A glutamate projecting from an alanine-rich helix was the most distinctive residue of the site on the target, a LysR substrate-binding domain-containing protein from Corynebacterium. Around it lay small nonpolar side chains, bordered by aspartates and lysines.

Target sequence: MTEYLKVAFVPGLLPDKWFRRFDERHGGASRGANRRVRIASAAADDPLPYVLHGKADVAFVRMDSRGREGVVKDAEARGQSIHIIELYEEQPGVAVPKDNPIALFPQVSSQDLEDEKIMWAPQPPDFPVDIADVRAALEVVAANVGVVIAPRPLLRVINKRGVKDVALSDGRPTQLAMVWLQSCDNRDIQNLVGIVRGRTARSSR

Starting design, an 81-residue minibinder: SEGMTEEEYIEALDIEDAKLEVVRVEAAPFAKKLQANGGKFTPDLDREAAEILAKLMAIMKVITRLESQLEAARKKNAARN

Predicted structure:
């Protein structure tokens, strides 16, 4: 019989290689047991509550500038203890109208944006990434107005016609993490951890 | 959200897309005003841009939630088969 490991993840994460490997290793009867486990995943703007409320087994989250402490505080506010594995940092990008000369460069600095109107960027003190805000700001950029600063993988997955993204050399990176409840730790989650960690020497794109 | 079918999510998204198109139609004259001003923002242009963006942000929060819920419903239905 087939069981499912439920995973909620932020848009912009490209987890397909990890999930395919999980299903290849554990989704068939190749291990001599009848137990089969596959990934059931869904994108969510805010995946952490799905884990805290038991709707998912694992969440892949973007951390704001509070980092690990912020995620722990959010879980403790709900009476839950969590495991956290930091994965990698997403580099920031700038989304611009396709005809903006910035689009011709492989990367720019914040100084190169001095004369541009920034329609949206993560803001102090916590520098959170609000995906709906990014989508709304990209509508304005697609109308040839201003620029948006956000994690570059997010800009690529929301991809708007008439918008190009370039690397931002001196922007704030965004830490990704894998999160699950301590009380729900099990072999299936540890198998996924093994895939994610065993692949850390390789690109996770 | 509470037990909506795939078709019901798609219909709700169509309603939000129509709202989005209304804002895009309102925003086109703004982009022309900005272009006529050489791309330079005045206080009035800043205010108008902020109003347009706020409307888009409200609509996009709903769209993003509905798309995520639709994707989850599709994966759940596929997993049952």
């Amino acid at each position: 019989m087939t069981e499912y490991l439920k995973v909620a993840f932020v848009p912009g994460l490209l987890p397909d290689k990890w999930f395919r490997r999980f299903d290849e290793r554990h989704g068939g009867a190749s291990r001599g047991a009848n137990r089969r486990v596959r990934i059931a995943s869904a994108a969510a703007d805010d995946p952490l509550p799905y884990v805290l409320h038991g709707k998912a087994d694992v969440a892949f989250v973007r951390m704001d500038s509070r980092g690990r402490e912020g995620v722990v505080k959010d879980a403790e506010a709900r009476g839950q203890s969590i495991h956290i594995i930091e994965l990698y940092e997403e580099q920031p990008g700038v989304a611009v109208p396709k005809d903006n000369p910035i689009a011709l460069f492989p990367q720019v600095s914040s100084q190169d944006l001095e004369d541009e109107k920034i329609m949206w960027a993560p803001q102090p003190p916590d520098f959170p990434v609000d995906i709906a805000d990014v989508r709304a700001a990209l509508e304005v950029v697609a109308a040839n107005v201003g620029v948006v600063i956000a994690p570059r993988p997010l800009l690529r997955v929301i991809n708007k016609r008439g918008v190009k993204d370039v690397a931002l050399s001196d922007g704030r990176p965004t830490q990704l993490a894998m999160v699950w409840l301590q009380s729900c730790d099990n072999r299936d989650i540890q198998n996924l951890v093994g895939i994610v960690r065993g692949r850390t020497a390789r690109s996770s794109r | 959200s509470e037990g909506m079918t795939e078709e019901e999510y798609i219909e709700a998204l169509d309603i939000e897309d129509a709202k989005l198109e209304v804002v895009r139609v309102e925003a086109a004259p703004f982009a022309k005003k900005l272009q006529a001003n050489g791309g330079k923002f005045t206080p009035d242009l800043d205010r108008e841009a902020a109003e347009i963006l706020a409307k888009l942000m409200a609509i996009m929060k709903v769209i993003t939630r509905l798309e995520s819920q639709l994707e989850a419903a599709r994966k759940k239905n596929a997993a049952r088969n």

Every structure and every effect on binding described here was predicted by computation, and none was measured.

At the start, the binder's second helix laid Leu53, Leu56, Met57 and Met60 around target Ala136, while its Lys61 paired with target Asp130 and Asp133. From the first helix, Arg24 formed a salt bridge with the projecting glutamate, Glu139, and Phe30 and Leu34 covered target Val145. Binder Phe41 and Asp46 met target Lys117. Each step altered the baseline, the best design up to that point, and was compared with it.

The first step, D46Q/T64H, made predicted binding much weaker. In the binder's second helix, Asp46 had paired with target Lys117 and Thr64 had rested against target Asp45. Glutamine lacks the charge and histidine needs more room, so either could have been responsible. The variant could not be placed reliably on the target, which left its contacts unknown.

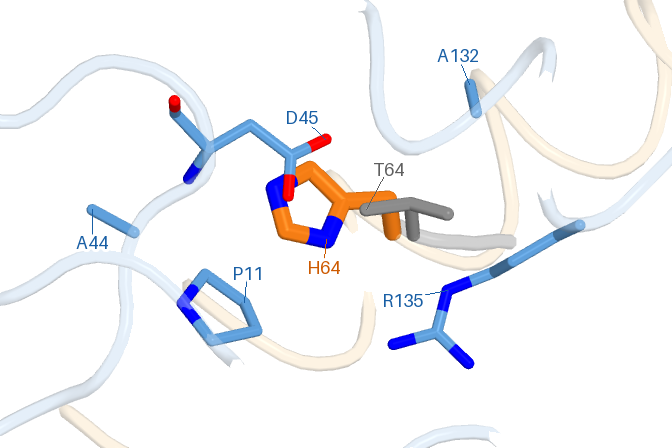
T64H overlaid on the baseline pose near target Asp45, Ala132 and Arg135, with the old side chain gray, the new one orange and target residues blue. Dashes in these pictures mark polar contacts in a single prediction; the text follows the consensus of the predictions, so the two can differ.

With R24Y/L56M, the modelled interaction became far weaker, and no dependable binding arrangement emerged. Both original side chains had met target Glu139, Arg24 through charge and Leu56 through packing that extended to target Ala136. Since methionine remains hydrophobic, losing the positive charge seemed the likelier cause, although the two changes were not separated.

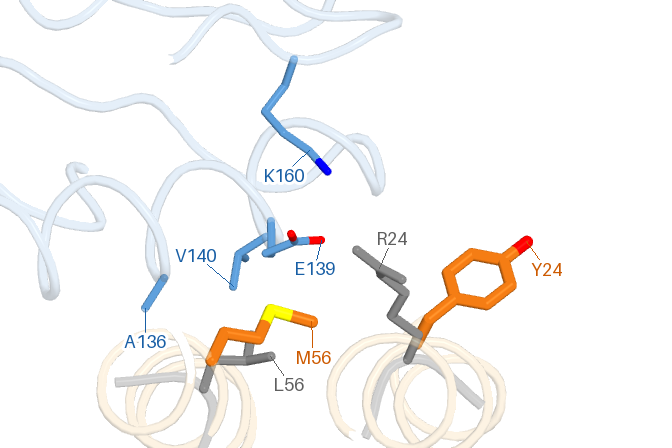
R24Y/L56M overlaid on the baseline pose, with target Ala136, Glu139, Val140 and Lys160.

M57I/A79G left predicted binding about the same. Binder Ile57 lay against target Asp133 and Ala136 just as methionine had, and position 79, near the end of the second helix, had no lasting target contact in either form. The patch apparently accepted a hydrophobic side chain of another shape, but the changes were not kept.

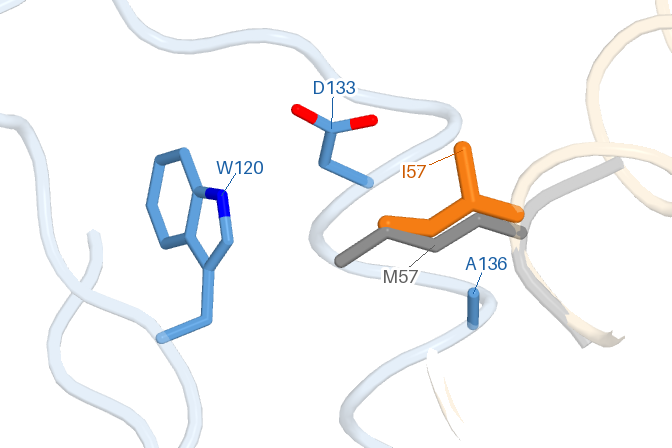
M57I beside target Trp120, Asp133 and Ala136.

After R24Q/Q69R, predicted binding was much weaker and the binder's placement uncertain. Glutamine at 24 can form hydrogen bonds but cannot replace a salt bridge to target Glu139. The arginine at 69 restored the binder's net charge, though at a position that had not engaged the target, suggesting that a charge's location mattered more than the total.

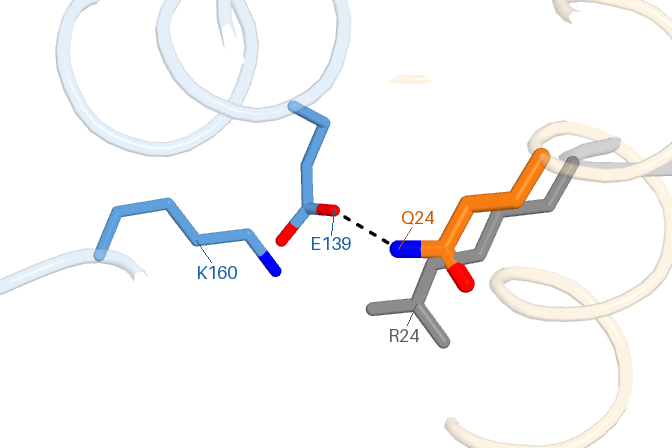
R24Q with target Glu139 and Lys160.

R24Y/K75R also weakened the modelled interaction greatly, leaving no trustworthy pose. Binder Lys75 had only grazed target Ser41 and Ala42, and arginine preserved its charge. Removing Arg24 had now given the same result alongside three different companion changes, which pointed to its pairing with target Glu139 as an anchor.

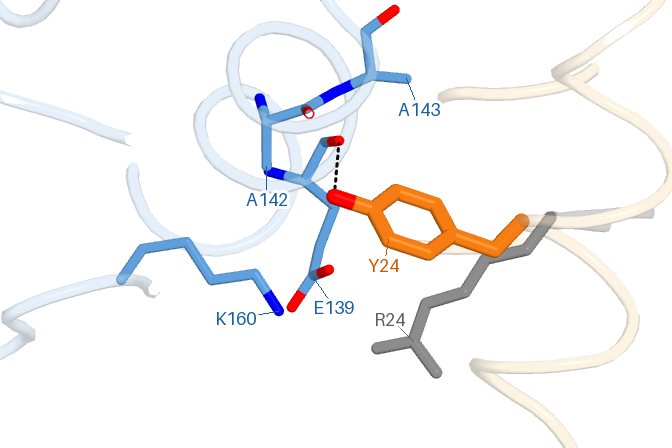
R24Y among target Glu139, Ala142, Ala143 and Lys160.

The step F41L/A79N gave far weaker predicted binding, with no reliable complex to inspect. Phe41, in the loop between the binder's helices, had leaned on target Lys117, whereas Ala79 had no steady partner. An aromatic ring offers a broad face to a lysine's long side chain, and the smaller leucine may have been a poor substitute.

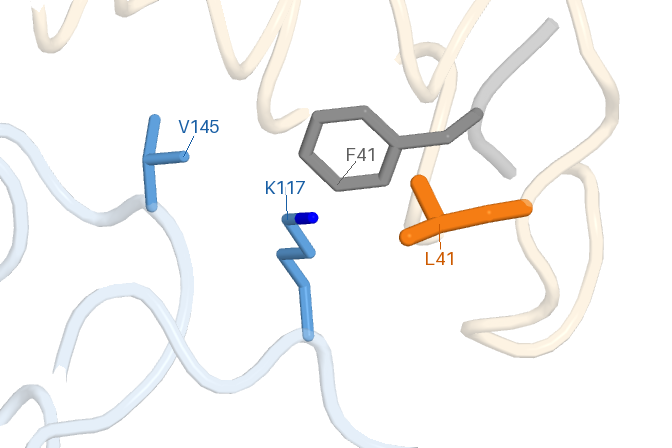
F41L near target Lys117 and Val145.

Under F30L/F41R, the modelled interaction was again much weaker and its geometry unresolved. Leucine offered less surface where binder Phe30 had covered target Val145, while arginine put a positive charge where Phe41 had met target Lys117. Poorer packing and repulsion were both plausible causes.

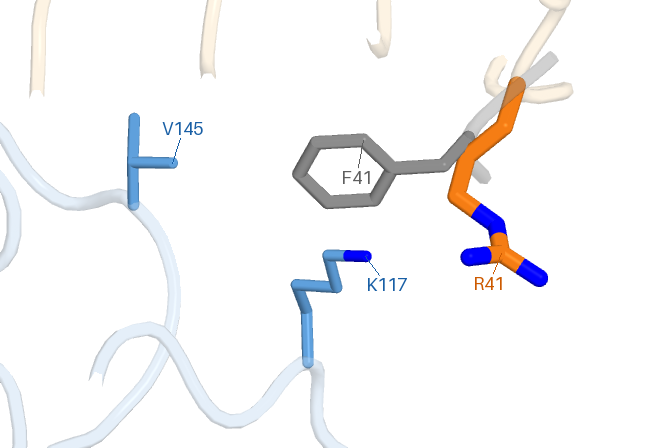
F41R overlaid on the baseline pose, with target Lys117 and Val145.

A27T/A72E made predicted binding much stronger. Neither alanine had held a steady contact with the target. Now Thr27, in the binder's first helix, sat against target Ala143, and Glu72, in the second, lay along target Lys55 and formed a salt bridge with it. The larger side chains seemed to reach unused surface, although their shares of the gain could not be separated. This variant became the baseline.

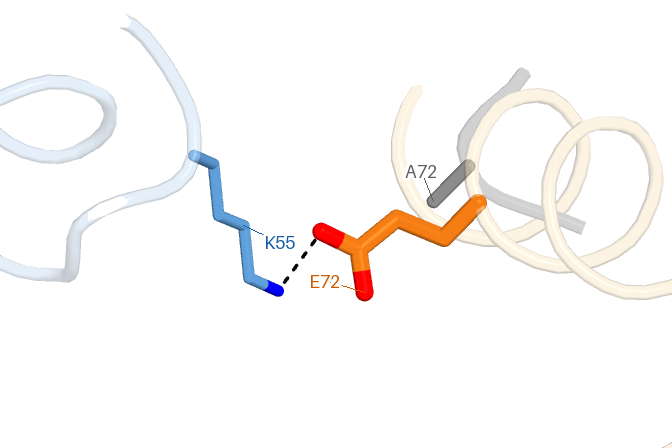
A72E and target Lys55, with the earlier binder overlaid on the variant's pose.

Against that baseline, F30L/M57D was predicted to bind far more weakly. Binder Leu30 still touched target Val145, but Asp57 replaced methionine's packing against target Asp133 and Ala136 with a negative charge close to Asp133. Binder Lys61 also lost its salt bridge to target Asp130, and Glu72 its packing against target Lys55, although Phe41 gained contact with Val145. Given the earlier tolerance of isoleucine at 57, repulsion was a reasonable explanation, but F30L may have contributed.

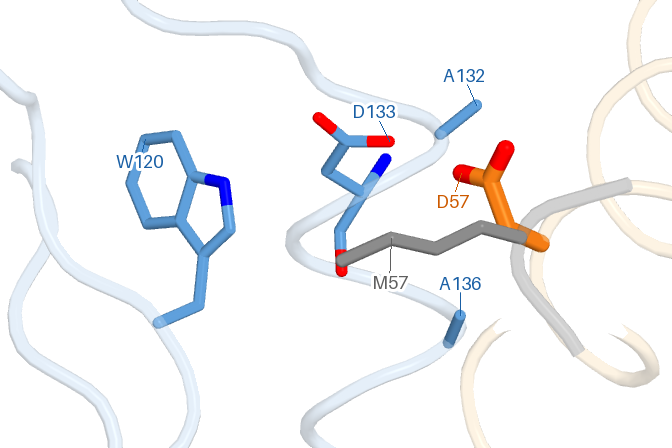
M57D with target Trp120, Ala132, Asp133 and Ala136.

The modelled interaction grew stronger with D17Y/P29A. Both positions lay in the binder's first helix, and neither made a persistent target contact before or after. Binder Thr27 shifted from target Ala143 to Val140, but the contacts did not explain the gain. Replacing proline, which disrupts helical hydrogen bonding, may have helped indirectly. Both changes were carried into the baseline alongside A27T/A72E.

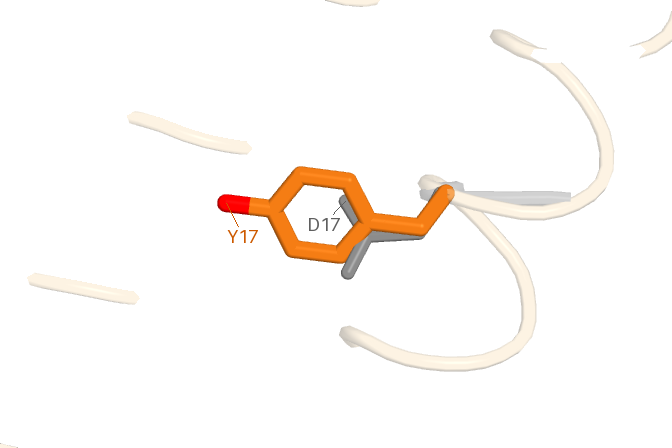
D17Y, with no target residue near enough to be drawn.

L34E/S68T weakened predicted binding. Binder Leu34 had covered target Val145, whereas glutamate only brushed Asn144. Binder Ser68, which in the baseline formed a hydrogen bond to target Tyr50, gave way to a threonine that scarcely reached it. Either loss could account for the result, and a new contact between binder Phe41 and target Val145 evidently did not compensate.

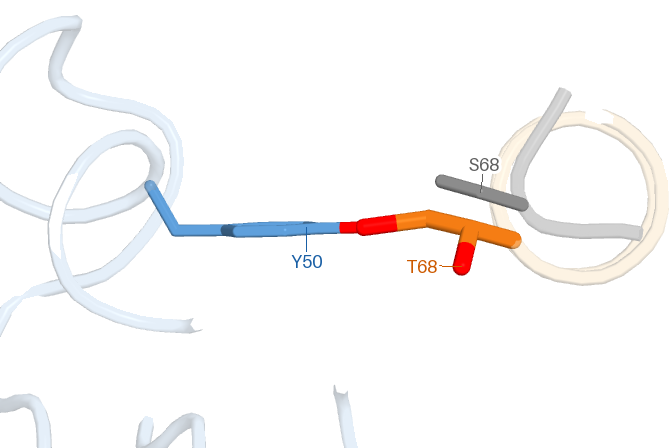
S68T beside target Tyr50.

Much weaker predicted binding followed A31V/D46G. In the binder's first helix, Val31 settled against target Ala143, which alanine had only skimmed, but nearby Leu34 lost contact with target Val145. Gly46 gave up the salt bridge to target Lys117 and, being flexible, may also have loosened the second helix.

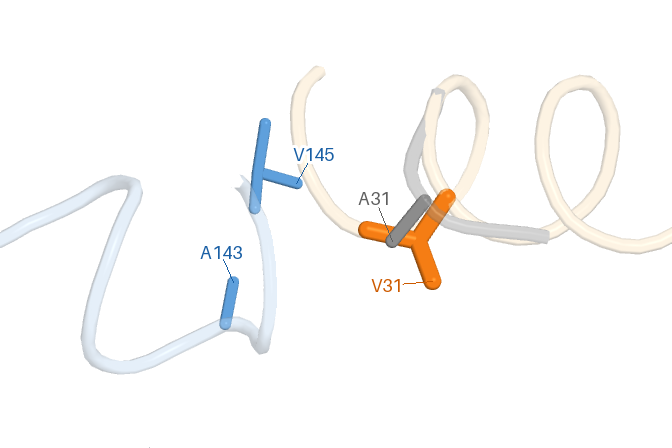
A31V near target Ala143 and Val145.

With A31P/S68T, the modelled interaction got weaker. Binder Pro31 gained contact with target Val145 as Leu34 lost it, and binder Leu20 came away from target Glu139, perhaps because proline distorted the first helix. Thr68 again lacked serine's hydrogen bond to target Tyr50, suggesting that a hydroxyl group alone was not enough there.

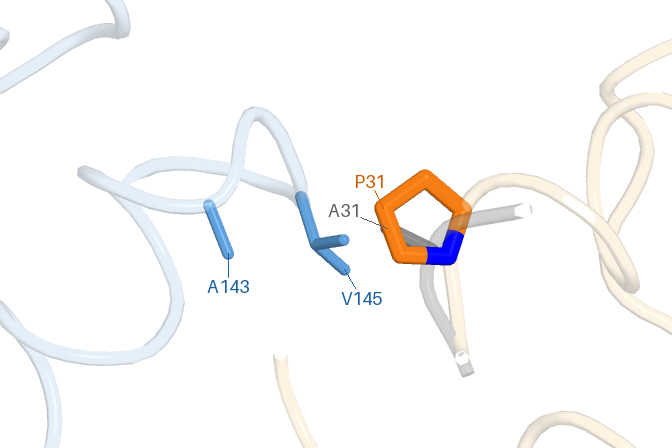
A31P near target Ala143 and Val145.

Predicted binding was far weaker for L20E/F41I. Binder Leu20 had rested against target Glu139, so the new glutamate set like charges side by side. Ile41 still met target Lys117, but binder Leu34, Met60 and Thr64 lost their contacts with target Val145, Ala132 and Asp45, respectively. Such scattered losses suggested that the whole binder had shifted, whether through repulsion, loss of the ring or both.

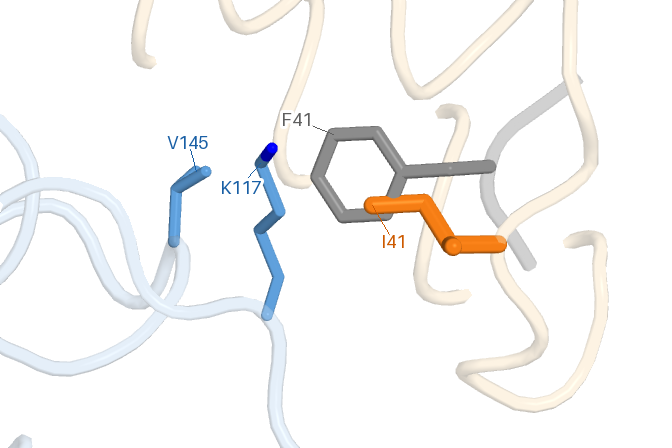
F41I with target Lys117 and Val145.

F41M/D46E produced a weaker modelled interaction. Binder Met41 stayed against target Lys117, but Glu46 made only glancing contact where aspartate had formed a salt bridge. Binder Thr27 regained target Ala143 without offsetting the loss. Glutamate's extra methylene group may have misplaced the charge, and the missing aromatic ring could also have mattered.

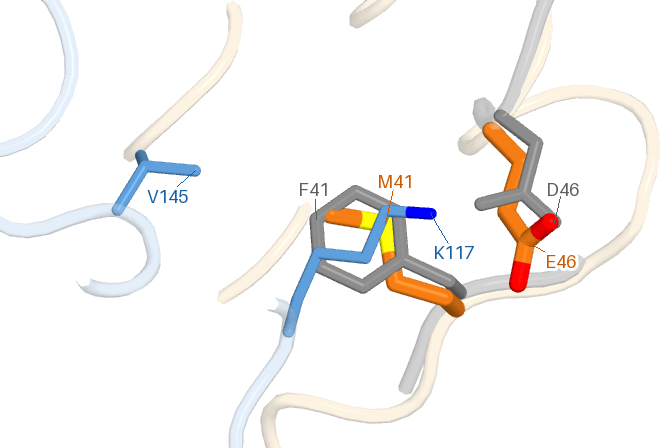
F41M/D46E with target Lys117 and Val145.

R24N/T27M left predicted binding weaker. Binder Met27 spread across target Glu139, Val140 and Ala143, more surface than threonine had covered. However, the short, neutral Asn24 hardly reached Glu139, and binder Leu20 and Leu56 lost touch with it too. The added packing apparently could not replace the salt bridge and its surrounding contacts.

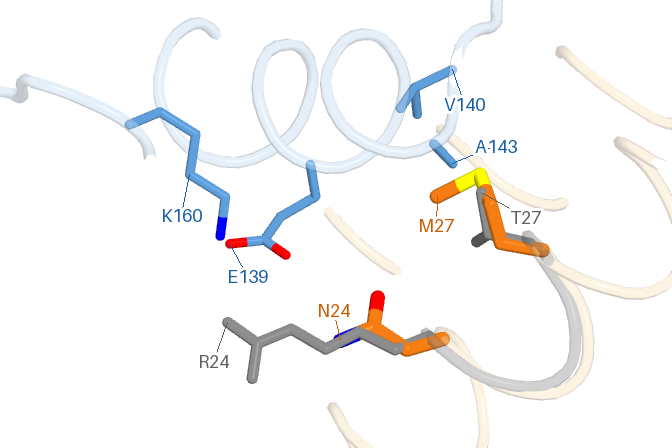
R24N/T27M among target Glu139, Val140, Ala143 and Lys160.

F30N/D46S made the modelled interaction much weaker, and the binder could no longer be positioned with confidence. Small polar side chains replaced both the ring that had covered target Val145 and the charge that had paired with target Lys117, probably undermining that side of the interface.

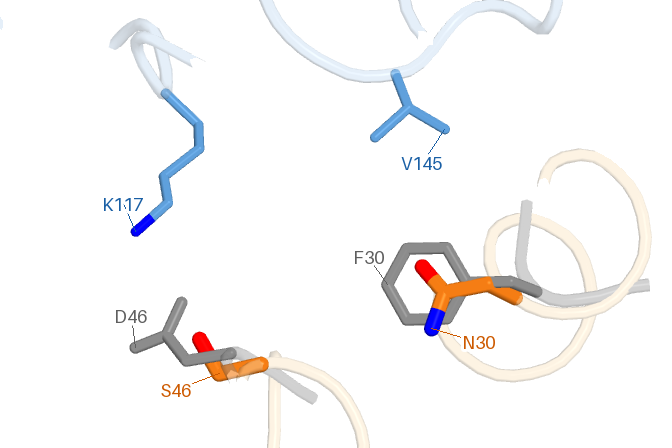
F30N/D46S overlaid on the baseline pose, with target Lys117 and Val145.

The best design overall carried D17Y/T27 together with Ala29 and Glu72, that is, the changes D17Y/A27T/P29A/A72E. Its interface was modelled with confidence, and its predicted binding was much stronger than that of the starting design.

Final sequence: SEGMTEEEYIEALDIEYAKLEVVRVETAAFAKKLQANGGKFTPDLDREAAEILAKLMAIMKVITRLESQLEEARKKNAARN

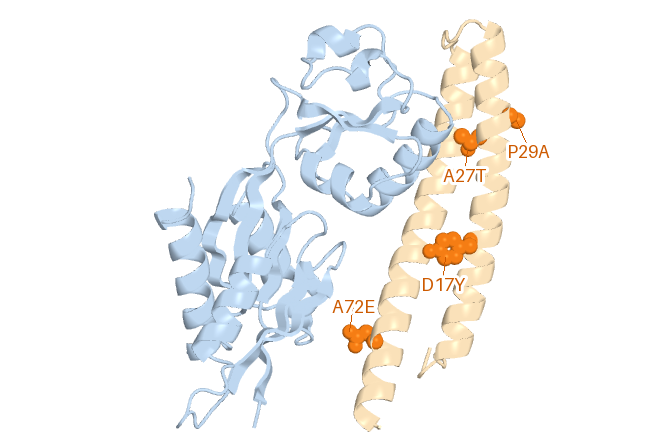
The whole final complex, with the target pale blue, the binder pale orange and the side chains that differ from the start as orange spheres.

The predictions favored a binder with a hydrophobic face at positions 53, 56, 57 and 60 over target Ala136, bordered by matched charges: Arg24 for target Glu139, Asp46 for target Lys117, and Lys61 for target Asp130 and Asp133. They also favored Leu20 beside target Glu139, Phe30 and Leu34 over target Val145, an aromatic ring at 41, and Ser68 facing target Tyr50. The gains came in pairs, Thr27 with Glu72 and Tyr17 with Ala29, although the salt bridge from Glu72 to target Lys55 was not among the final design's steady contacts. With the caution that changes were never tested singly, the patterns to avoid were acidic side chains at binder positions 20, 34 and 57, valine or proline at 31, threonine at 68, and replacement of Arg24, Phe30, Phe41 or Asp46.